The site on this bacterial tyrosine protein phosphatase posed a problem of mixed chemistry. It was built mostly from loops, in which arginines and acidic residues lay among prolines and small nonpolar patches. A binder had to cover the greasy surfaces while accommodating the charges and exposed backbone beside them. All structures and binding effects here were computed, not measured, and may be mistaken.

The target sequence: MFEPSLHWVDGIAPHRLALSPRPRGGEWLVDEVARWHAAGVRCIVSLLEPHEVRELDLASEKALCVERGIAFRSFPIPDRGTPSSRRELSAFVDELHADMLQGTALAIHCRAGIGRTGLVAGCLLHRLGVPFDDIFHRLSRARGIAMPDTAEQADWVERFAGRRPGDQMPA

The starting design, a 72-residue minibinder: RYFYVYDENGRRRKVYDYGYVFIIAYYDEDDRRERLVVVDVDLKKSDTEERKRRKIEEELERKGFYRFRYRR

Structure prediction before any mutation:
């Protein structure tokens, strides 16, 4: 609640899921991790690719999270892209879902917290029982910006959810 | 938190301000499509407030967005 960079998804109580842009890197990163912990976050999910981690000076993110008792999970996805393996993402989302069922508050970030974050968060909302027709509305409402970034990302979530509407056209 | 800048055509655009990441989401009237521009700024704890403002302005200008903090 303390920092505006955490955008909590409504309507999934008792589960807690936040969307976020990437944290500040380098000398700031210890402060970012402290803010996450103070806000109740206990698992961070990064979707950044290794070159982005280097560019943004985020190499210490995992270590700093673990030091503070925050679990850290990584699933790199190309910017404006989609996962290369449906099976790998499904297994990853199942792990996140299991964490949430245990009461863990998650925050997911990529670079802007919109495209890649919207894809993974969308799949996770599906696992939490949110009807597909509501997923992107809830994410966009939480973030304050239309999510995800691309039609391809939205189509990917639709296929993951088993094609609830018959139409792949974006709204 | 947000502020306004002008694009190269003089159109006013809203900037969502995260301090070190700035997000500009708008409808591009010329290309008739939605655009999302993400601007990263490398701010140091040692930067003065003035230097932070200059860095932010420079990165926004690199992306074609001007005078976000000051009037013309």
């Amino acid at each position: 609640m303390f920092e505006p960079s955490l955008h909590w998804v409504d309507g999934i109580a008792p589960h807690r899921l936040a969307l976020s842009p990437r944290p500040r890197g380098g000398e700031w990163l210890v402060d970012e991790v402290a803010r996450w912990h103070a806000a109740g976050v206990r698992c961070i999910v990064s979707l950044l690719e290794p070159h982005e981690v280097r560019e943004l000076d985020l190499a210490s993110e995992k270590a700093l999270c673990v030091e503070r008792g925050i679990a850290f999970r990584s699933f790199p996805i190309p910017d404006r892209g989609t996962p290369s393996s449906r099976r790998e993402l499904s297994a990853f989302v199942d792990e996140l879902h299991a964490d949430m069922l245990q009461g863990t508050a998650l925050a997911i970030h990529c670079r802007a917290g919109i495209g890649r974050t919207g894809l993974v968060a969308g799949c996770l909302l599906h696992r939490l029982g949110v009807p597909f027709d509501d997923i992107f509305h809830r994410l966009s409402r939480a973030r304050g910006i239309a999510m995800p970034d691309t039609a391809e990302q939205a189509d990917w979530v639709e296929r993951f959810a088993g094609r609830r509407p018959g139409d792949q056209m974006p709204a | 938190r947000y502020f306004y800048v002008y694009d190269e055509n003089g159109r006013r655009r809203k900037v969502y301000d995260y301090g070190y990441v700035f997000i500009i989401a708008y409808y591009d009237e010329d290309d008739r499509r939605e655009r999302l521009v993400v601007v990263d700024v490398d701010l140091k704890k040692s930067d003065t407030e003035e230097r932070k403002r200059r860095k932010i302005e420079e990165e926004l200008e690199r992306k074609g967005f001007y005078r976000f903090r000051y009037r013309r």

Each step made one or more changes to the binder and compared the result with the incumbent, the best design up to that point.

## Step 1: Y20R

Y20R underperformed the starting design in silico. The binder's loop residue Tyr20 had lain against the target's Arg22, Pro23 and Arg24, hydrogen bonding to the Arg22 backbone. Arginine kept the Arg24 contact and reached the backbone of target Gly25, but brought a positive charge close to Arg22. Repulsion and reduced packing probably both counted against it.

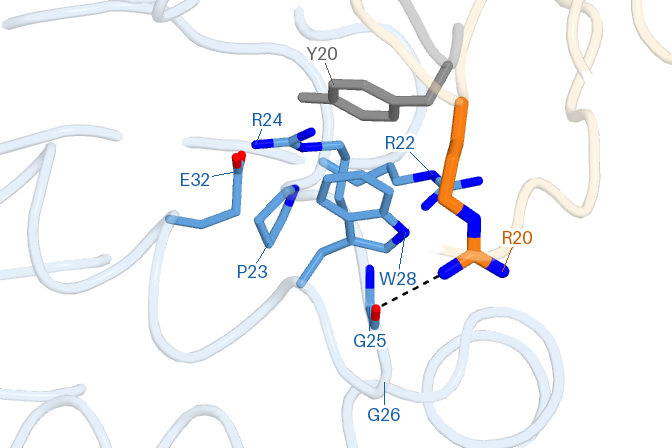
Y20R beside target Arg22, Pro23, Arg24 and Gly25, with the old side chain gray, the new one orange and the target's residues blue. Dashes in these pictures mark polar contacts in a single prediction; the description keeps to bonds found in a majority of the models.

## Step 2: K45I

With K45I, the design was predicted to bind more weakly. Lys45, in a binder loop, had rested on the target's Glu27 and Trp28 and formed a salt bridge with Asp31. Isoleucine preserved the packing and a backbone hydrogen bond to Glu27, which pointed to the missing charge pair as the cost.

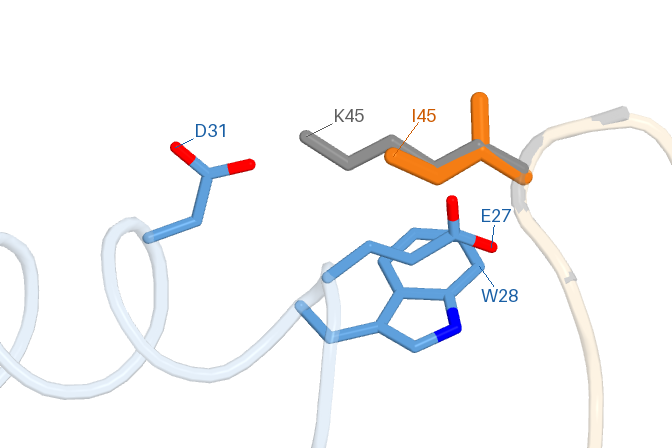
K45I with target Glu27, Trp28 and Asp31.

## Step 3: I23S

I23S scored far below the incumbent. From the binder's third strand, Ile23 had covered the target's Ala112 and Ile114, whereas serine only grazed Ile114 and Ile145. A small polar side chain presumably left this nonpolar patch poorly buried, and a new contact between binder Arg1 and target Phe2 did not compensate.

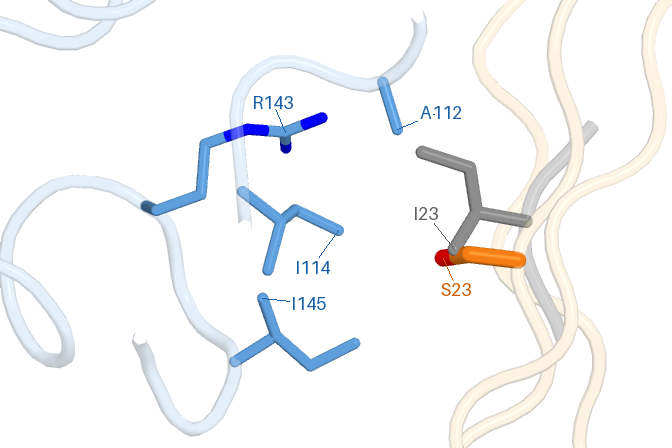
I23S near target Ala112, Ile114 and Ile145.

## Step 4: K44H

K44H gave a poorer predicted binder. At this loop position, lysine and histidine alike only brushed the target's Glu27 and Trp28, so the contacts did not explain the decline.

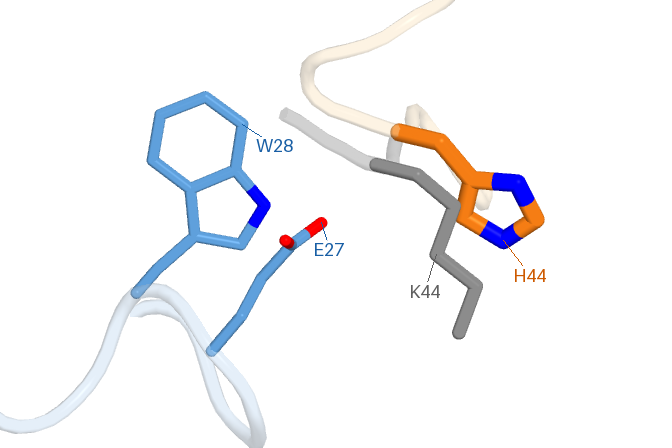
K44H next to target Glu27 and Trp28.

## Step 5: Y20F and L36Y

Together, Y20F and L36Y were predicted to bind worse. Lacking tyrosine's hydroxyl, binder Phe20 made no hydrogen bond to the target's Arg22 backbone and packed on Arg24 and Trp28. On the binder's fourth strand, Tyr36 kept leucine's contacts with target Ile114 and Asp149 and added Ala112, which binder Val38 no longer touched. Either change could have been responsible.

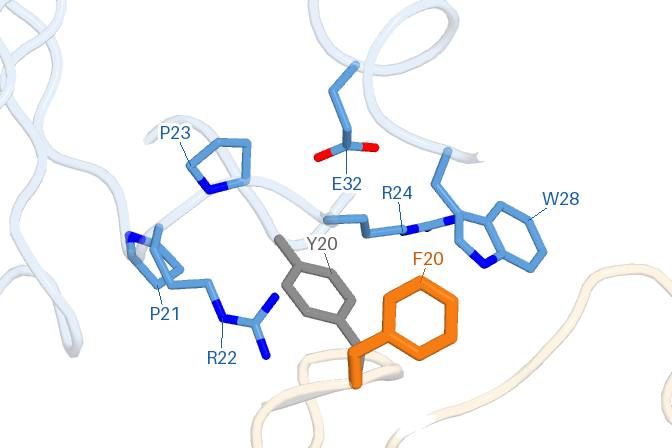
Y20F among target Arg22, Pro23, Arg24 and Trp28.

## Step 6: Y20I and K45H

The combination of Y20I and K45H underperformed by a wide margin in silico. The variant could not be placed reliably on the target, so its contacts were unknown. It had given up both the binder's Tyr20 ring and the Lys45 charge that paired with target Asp31, and their effects could not be separated.

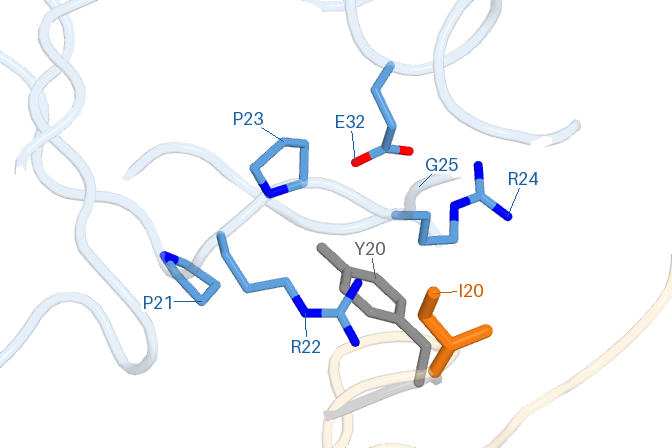
Y20I with target Arg22, Pro23 and Arg24.

## Step 7: E34R

E34R was predicted to bind more tightly and became the incumbent. Glu34, on the binder's fourth strand, had made no lasting contact with the target. Arginine formed a salt bridge with target Asp149, lay against Ala146 and hydrogen bonded to the backbone of both. Replacing an acid with a long, positive hydrogen bond donor plausibly suited this acidic spot. Binder Lys45 also gained a hydrogen bond to the target's Glu27 backbone.

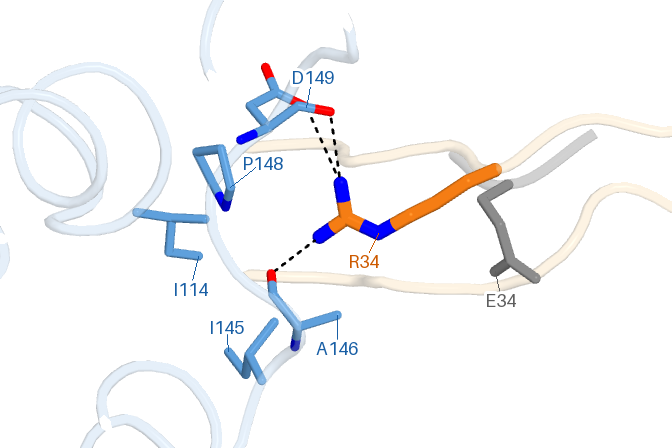
E34R beside target Ala146 and Asp149.

## Step 8: L36A

L36A made a much poorer predicted binder than the new incumbent. The binder's Leu36 had packed against target Ile114 and Asp149, but alanine made only glancing contact with Arg80 and Asp149. Its methyl group was probably too short to cover Ile114.

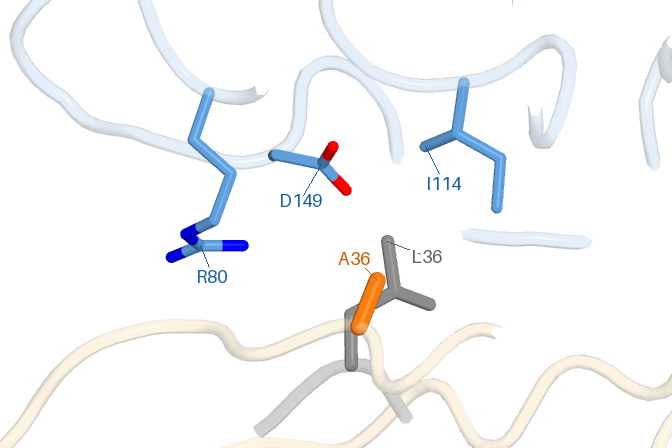
L36A near target Arg80, Ile114 and Asp149.

## Step 9: L36Q

L36Q scored below the incumbent. Glutamine reached the same target residues as leucine, Ile114 and Asp149, but a polar amide was likely an inferior partner for isoleucine. Farther away, binder Tyr18 lost its hydrogen bond to target His7 and its packing on Pro21, while binder Lys45 lost its recently gained bond to the Glu27 backbone.

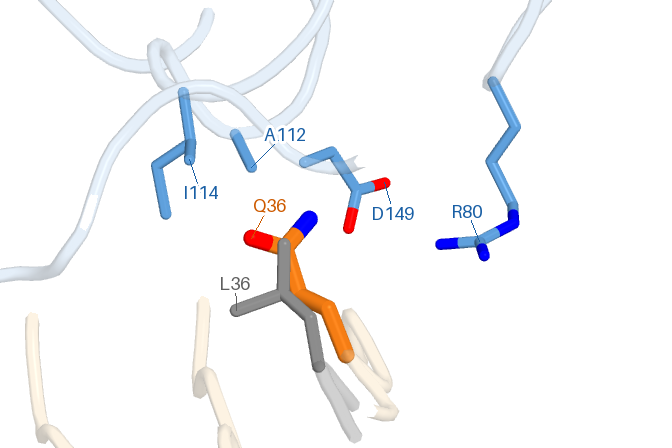
L36Q with target Ile114 and Asp149.

## Step 10: R34I and K44Q

A design carrying R34I and K44Q was predicted to bind far more weakly. Binder Ile34 had no stable contact, forfeiting arginine's interactions with target Ala146 and Asp149. Binder Gln44, like lysine, hardly met the target's Glu27 and Trp28. Losing the arginine was the more visible cause, but step 4 had shown that position 44 could matter too.

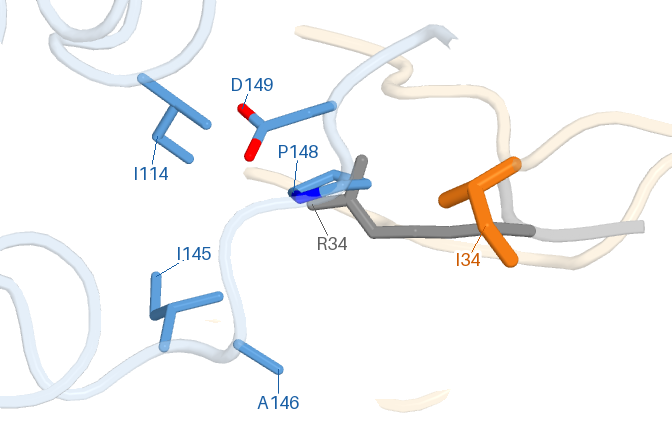
R34I near target Ala146 and Asp149.

## Step 11: I23K

I23K scored far below the incumbent, and no dependable binding arrangement emerged. The binder's isoleucine had sat on target Ala112 and Ile114, where a lysine would presumably have had to shed water from its charge against a nonpolar surface.

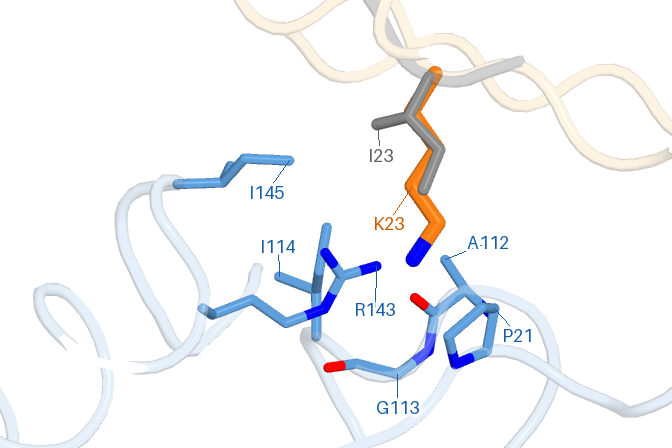
The I23K variant laid onto the earlier design's pose, with target Ala112 and Ile114.

## Step 12: K45G

K45G underperformed in silico. Glycine retained the binder's backbone hydrogen bond to target Glu27 but lost all side-chain contacts, including the packing on Trp28 and the salt bridge to Asp31. Binder Leu43 also let go of target Trp28, and binder Val21 of target Arg22. As with isoleucine, the absent charge offered a likely explanation, perhaps compounded by a looser loop.

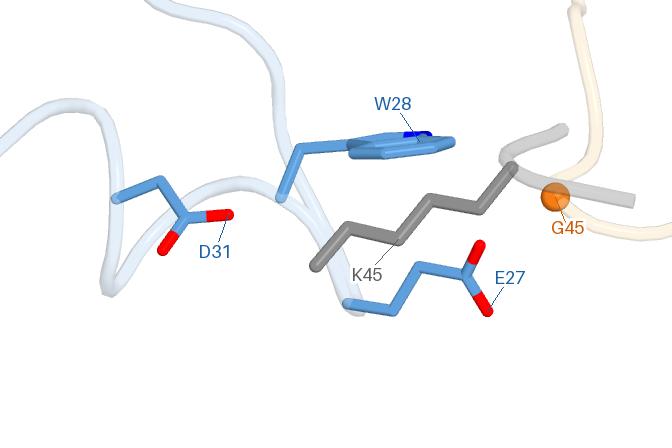
K45G beside target Glu27, Trp28 and Asp31.

## Step 13: L36R

The L36R variant was predicted to bind worse. Arginine kept leucine's packing on target Ile114 and Asp149, and added a salt bridge to Asp149 and a hydrogen bond to the Ala146 backbone. The contacts alone therefore did not account for the result. Binder Arg34 already engaged those partners, so another positive charge may have been redundant, and less suited than leucine to lying on Ile114.

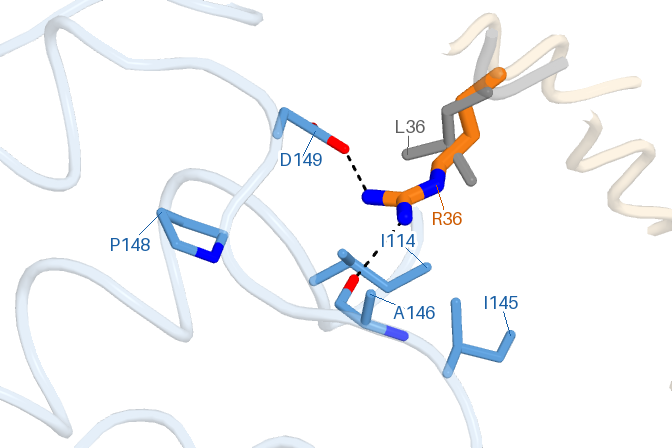
L36R with target Ile114, Ala146 and Asp149.

## Step 14: R1G

R1G outperformed the incumbent in silico and was carried forward. The arginine at the binder's N-terminus had held no steady contact, whereas glycine made backbone-to-backbone hydrogen bonds with the target's Met1 and Phe2. Binder Tyr16 now packed on target Glu3, and binder Asp17 packed on Phe2 and bonded backbone to backbone with Glu3. Removing a bulky side chain may have let the target's N-terminus settle against the binder.

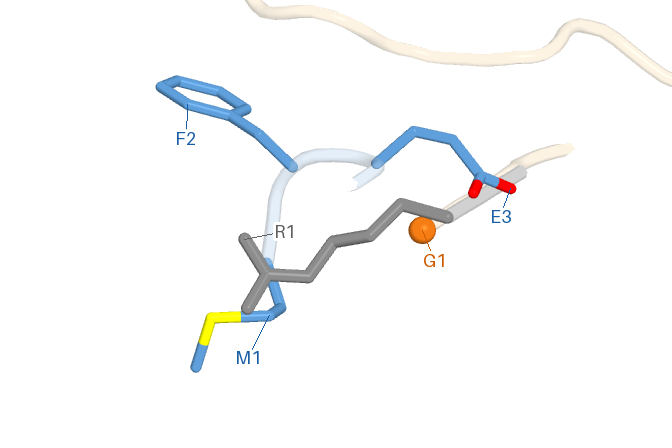
R1G beside target Met1, Phe2 and Glu3.

## Step 15: V21I and L43I

V21I with L43I gave a better predicted binder, and both changes passed into the incumbent. On the binder's third strand, Val21 had by then no persistent contact, and the larger isoleucine reached target Pro21. Binder Ile43 kept the backbone hydrogen bond that leucine had made to target Trp28, while binder Tyr18 lost its packing on target Pro4. The new nonpolar contact was a plausible source of the gain, but neither change was tried alone.

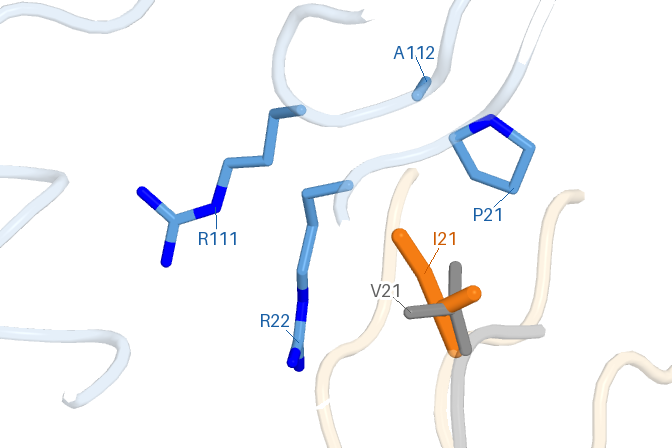
V21I near target Pro21 and Arg22.

## Step 16: D40M and K44A

Combining D40M with K44A sent the design far below the incumbent in silico. Asp40, on the binder's fourth strand, had formed salt bridges with the target's Arg22 and Arg111; methionine touched both but could not balance their charge. Binder Ala44 remained as peripheral as lysine. Binder Ile23 gained target Ile145, but Gly1 and Tyr16 lost their hold on the target's N-terminus. The broken salt bridges were the likeliest cause, though the pairing left that unproven.

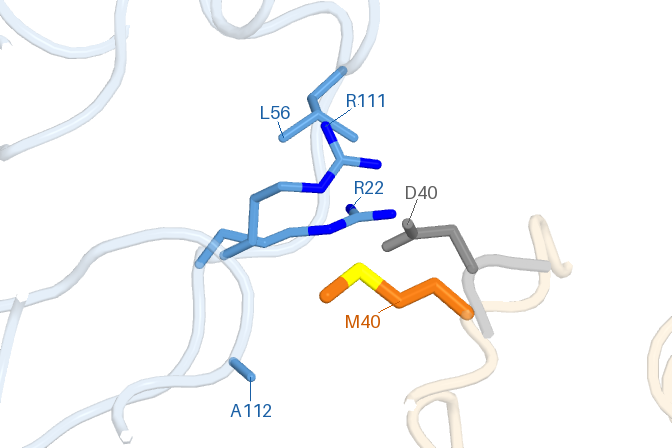
D40M with target Arg22 and Arg111.

## Step 17: Y18F and Y20W

With Y18F and Y20W, the design was predicted to bind more weakly. The binder's loop residue Tyr18 had hydrogen bonded to target His7 and Arg143 and packed on Glu3, Ser5 and Pro21; phenylalanine only lay against Arg143 and Ile145. Binder Trp20 preserved tyrosine's contacts and added target Phe2. Again binder Ile23 gained Ile145, while Gly1 and Tyr16 released the target's N-terminus. The missing hydroxyl at position 18 may have mattered, but so may tryptophan's bulk.

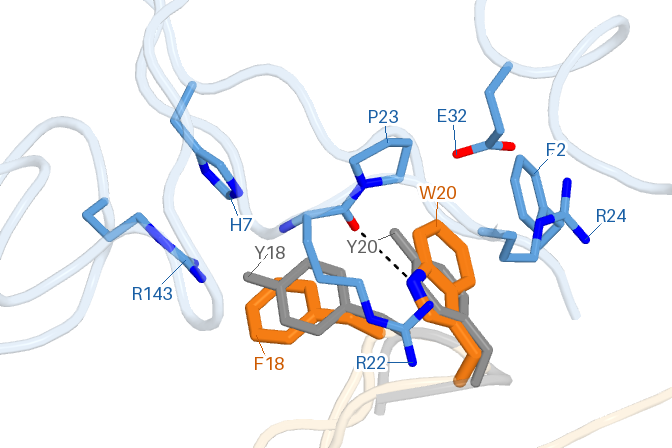
Y18F and Y20W among target Phe2, His7, Arg22, Arg24 and Arg143.

## Step 18: I23R

I23R was predicted to bind much worse. Arginine still touched target Ile114 and formed a salt bridge with Asp149, but abandoned Ala112. Binder Ile21 and Asp40 picked up target Arg22 and Leu56 respectively, while Gly1 and Tyr16 lost their contacts with the target's N-terminus. Along with serine and lysine, this suggested that position 23 needed nonpolar bulk.

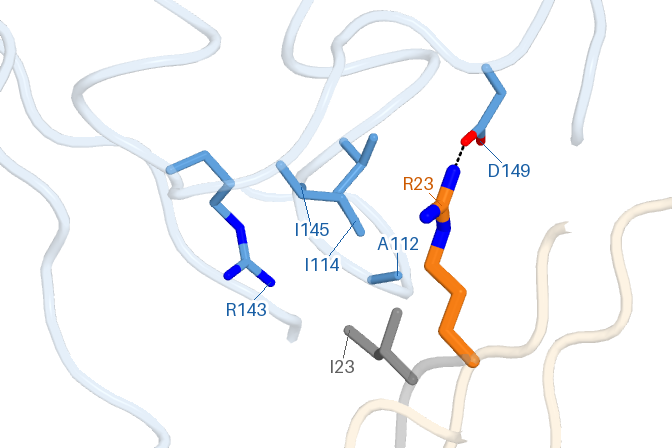
I23R with target Ala112, Ile114 and Asp149.

## The resulting design

The best design came from step 15 and carried R1G, V21I, E34R and L43I. It scored far above the start in silico, with a confidently modelled interface.

Its sequence: GYFYVYDENGRRRKVYDYGYIFIIAYYDEDDRRRRLVVVDVDIKKSDTEERKRRKIEEELERKGFYRFRYRR

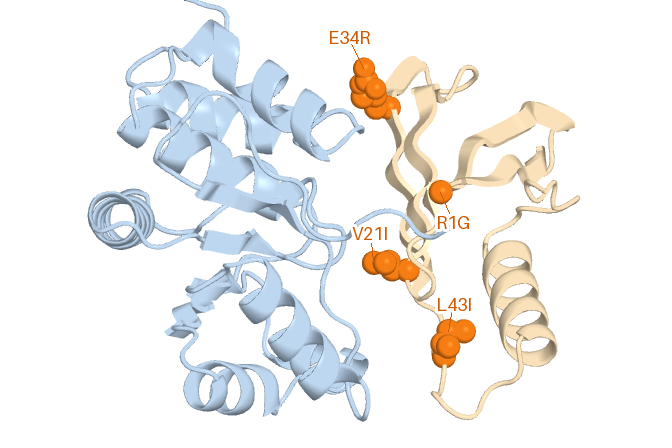
The whole final complex, with the target pale blue, the binder pale orange and the side chains that differ from the start as orange spheres.

## What this target wanted

The predictions favored a nonpolar center, with binder Ile23 and Leu36 covering the target's Ala112 and Ile114 and binder Val38 alongside. Shrinking position 23 or 36, or making either polar or charged, was disfavored even when it added a salt bridge.

Around that center, they favored complementary charges: binder Lys45 by target Asp31 and, on evidence from a paired change, binder Asp40 by target Arg22 and Arg111. Arginine was preferred to glutamate at binder position 34, although its contacts near target Asp149 were not evident in the final model. Lysine was best retained at binder position 44, for unclear reasons.

Tyrosines at binder positions 18 and 20 supplied both packing and hydrogen bonds, and no design that replaced them was preferred; a positive charge at 20, beside target Arg22, was one to avoid. At the edges, the predictions favored glycine at the binder's N-terminus, where backbones could pair, and isoleucines at 21 and 43 taken together.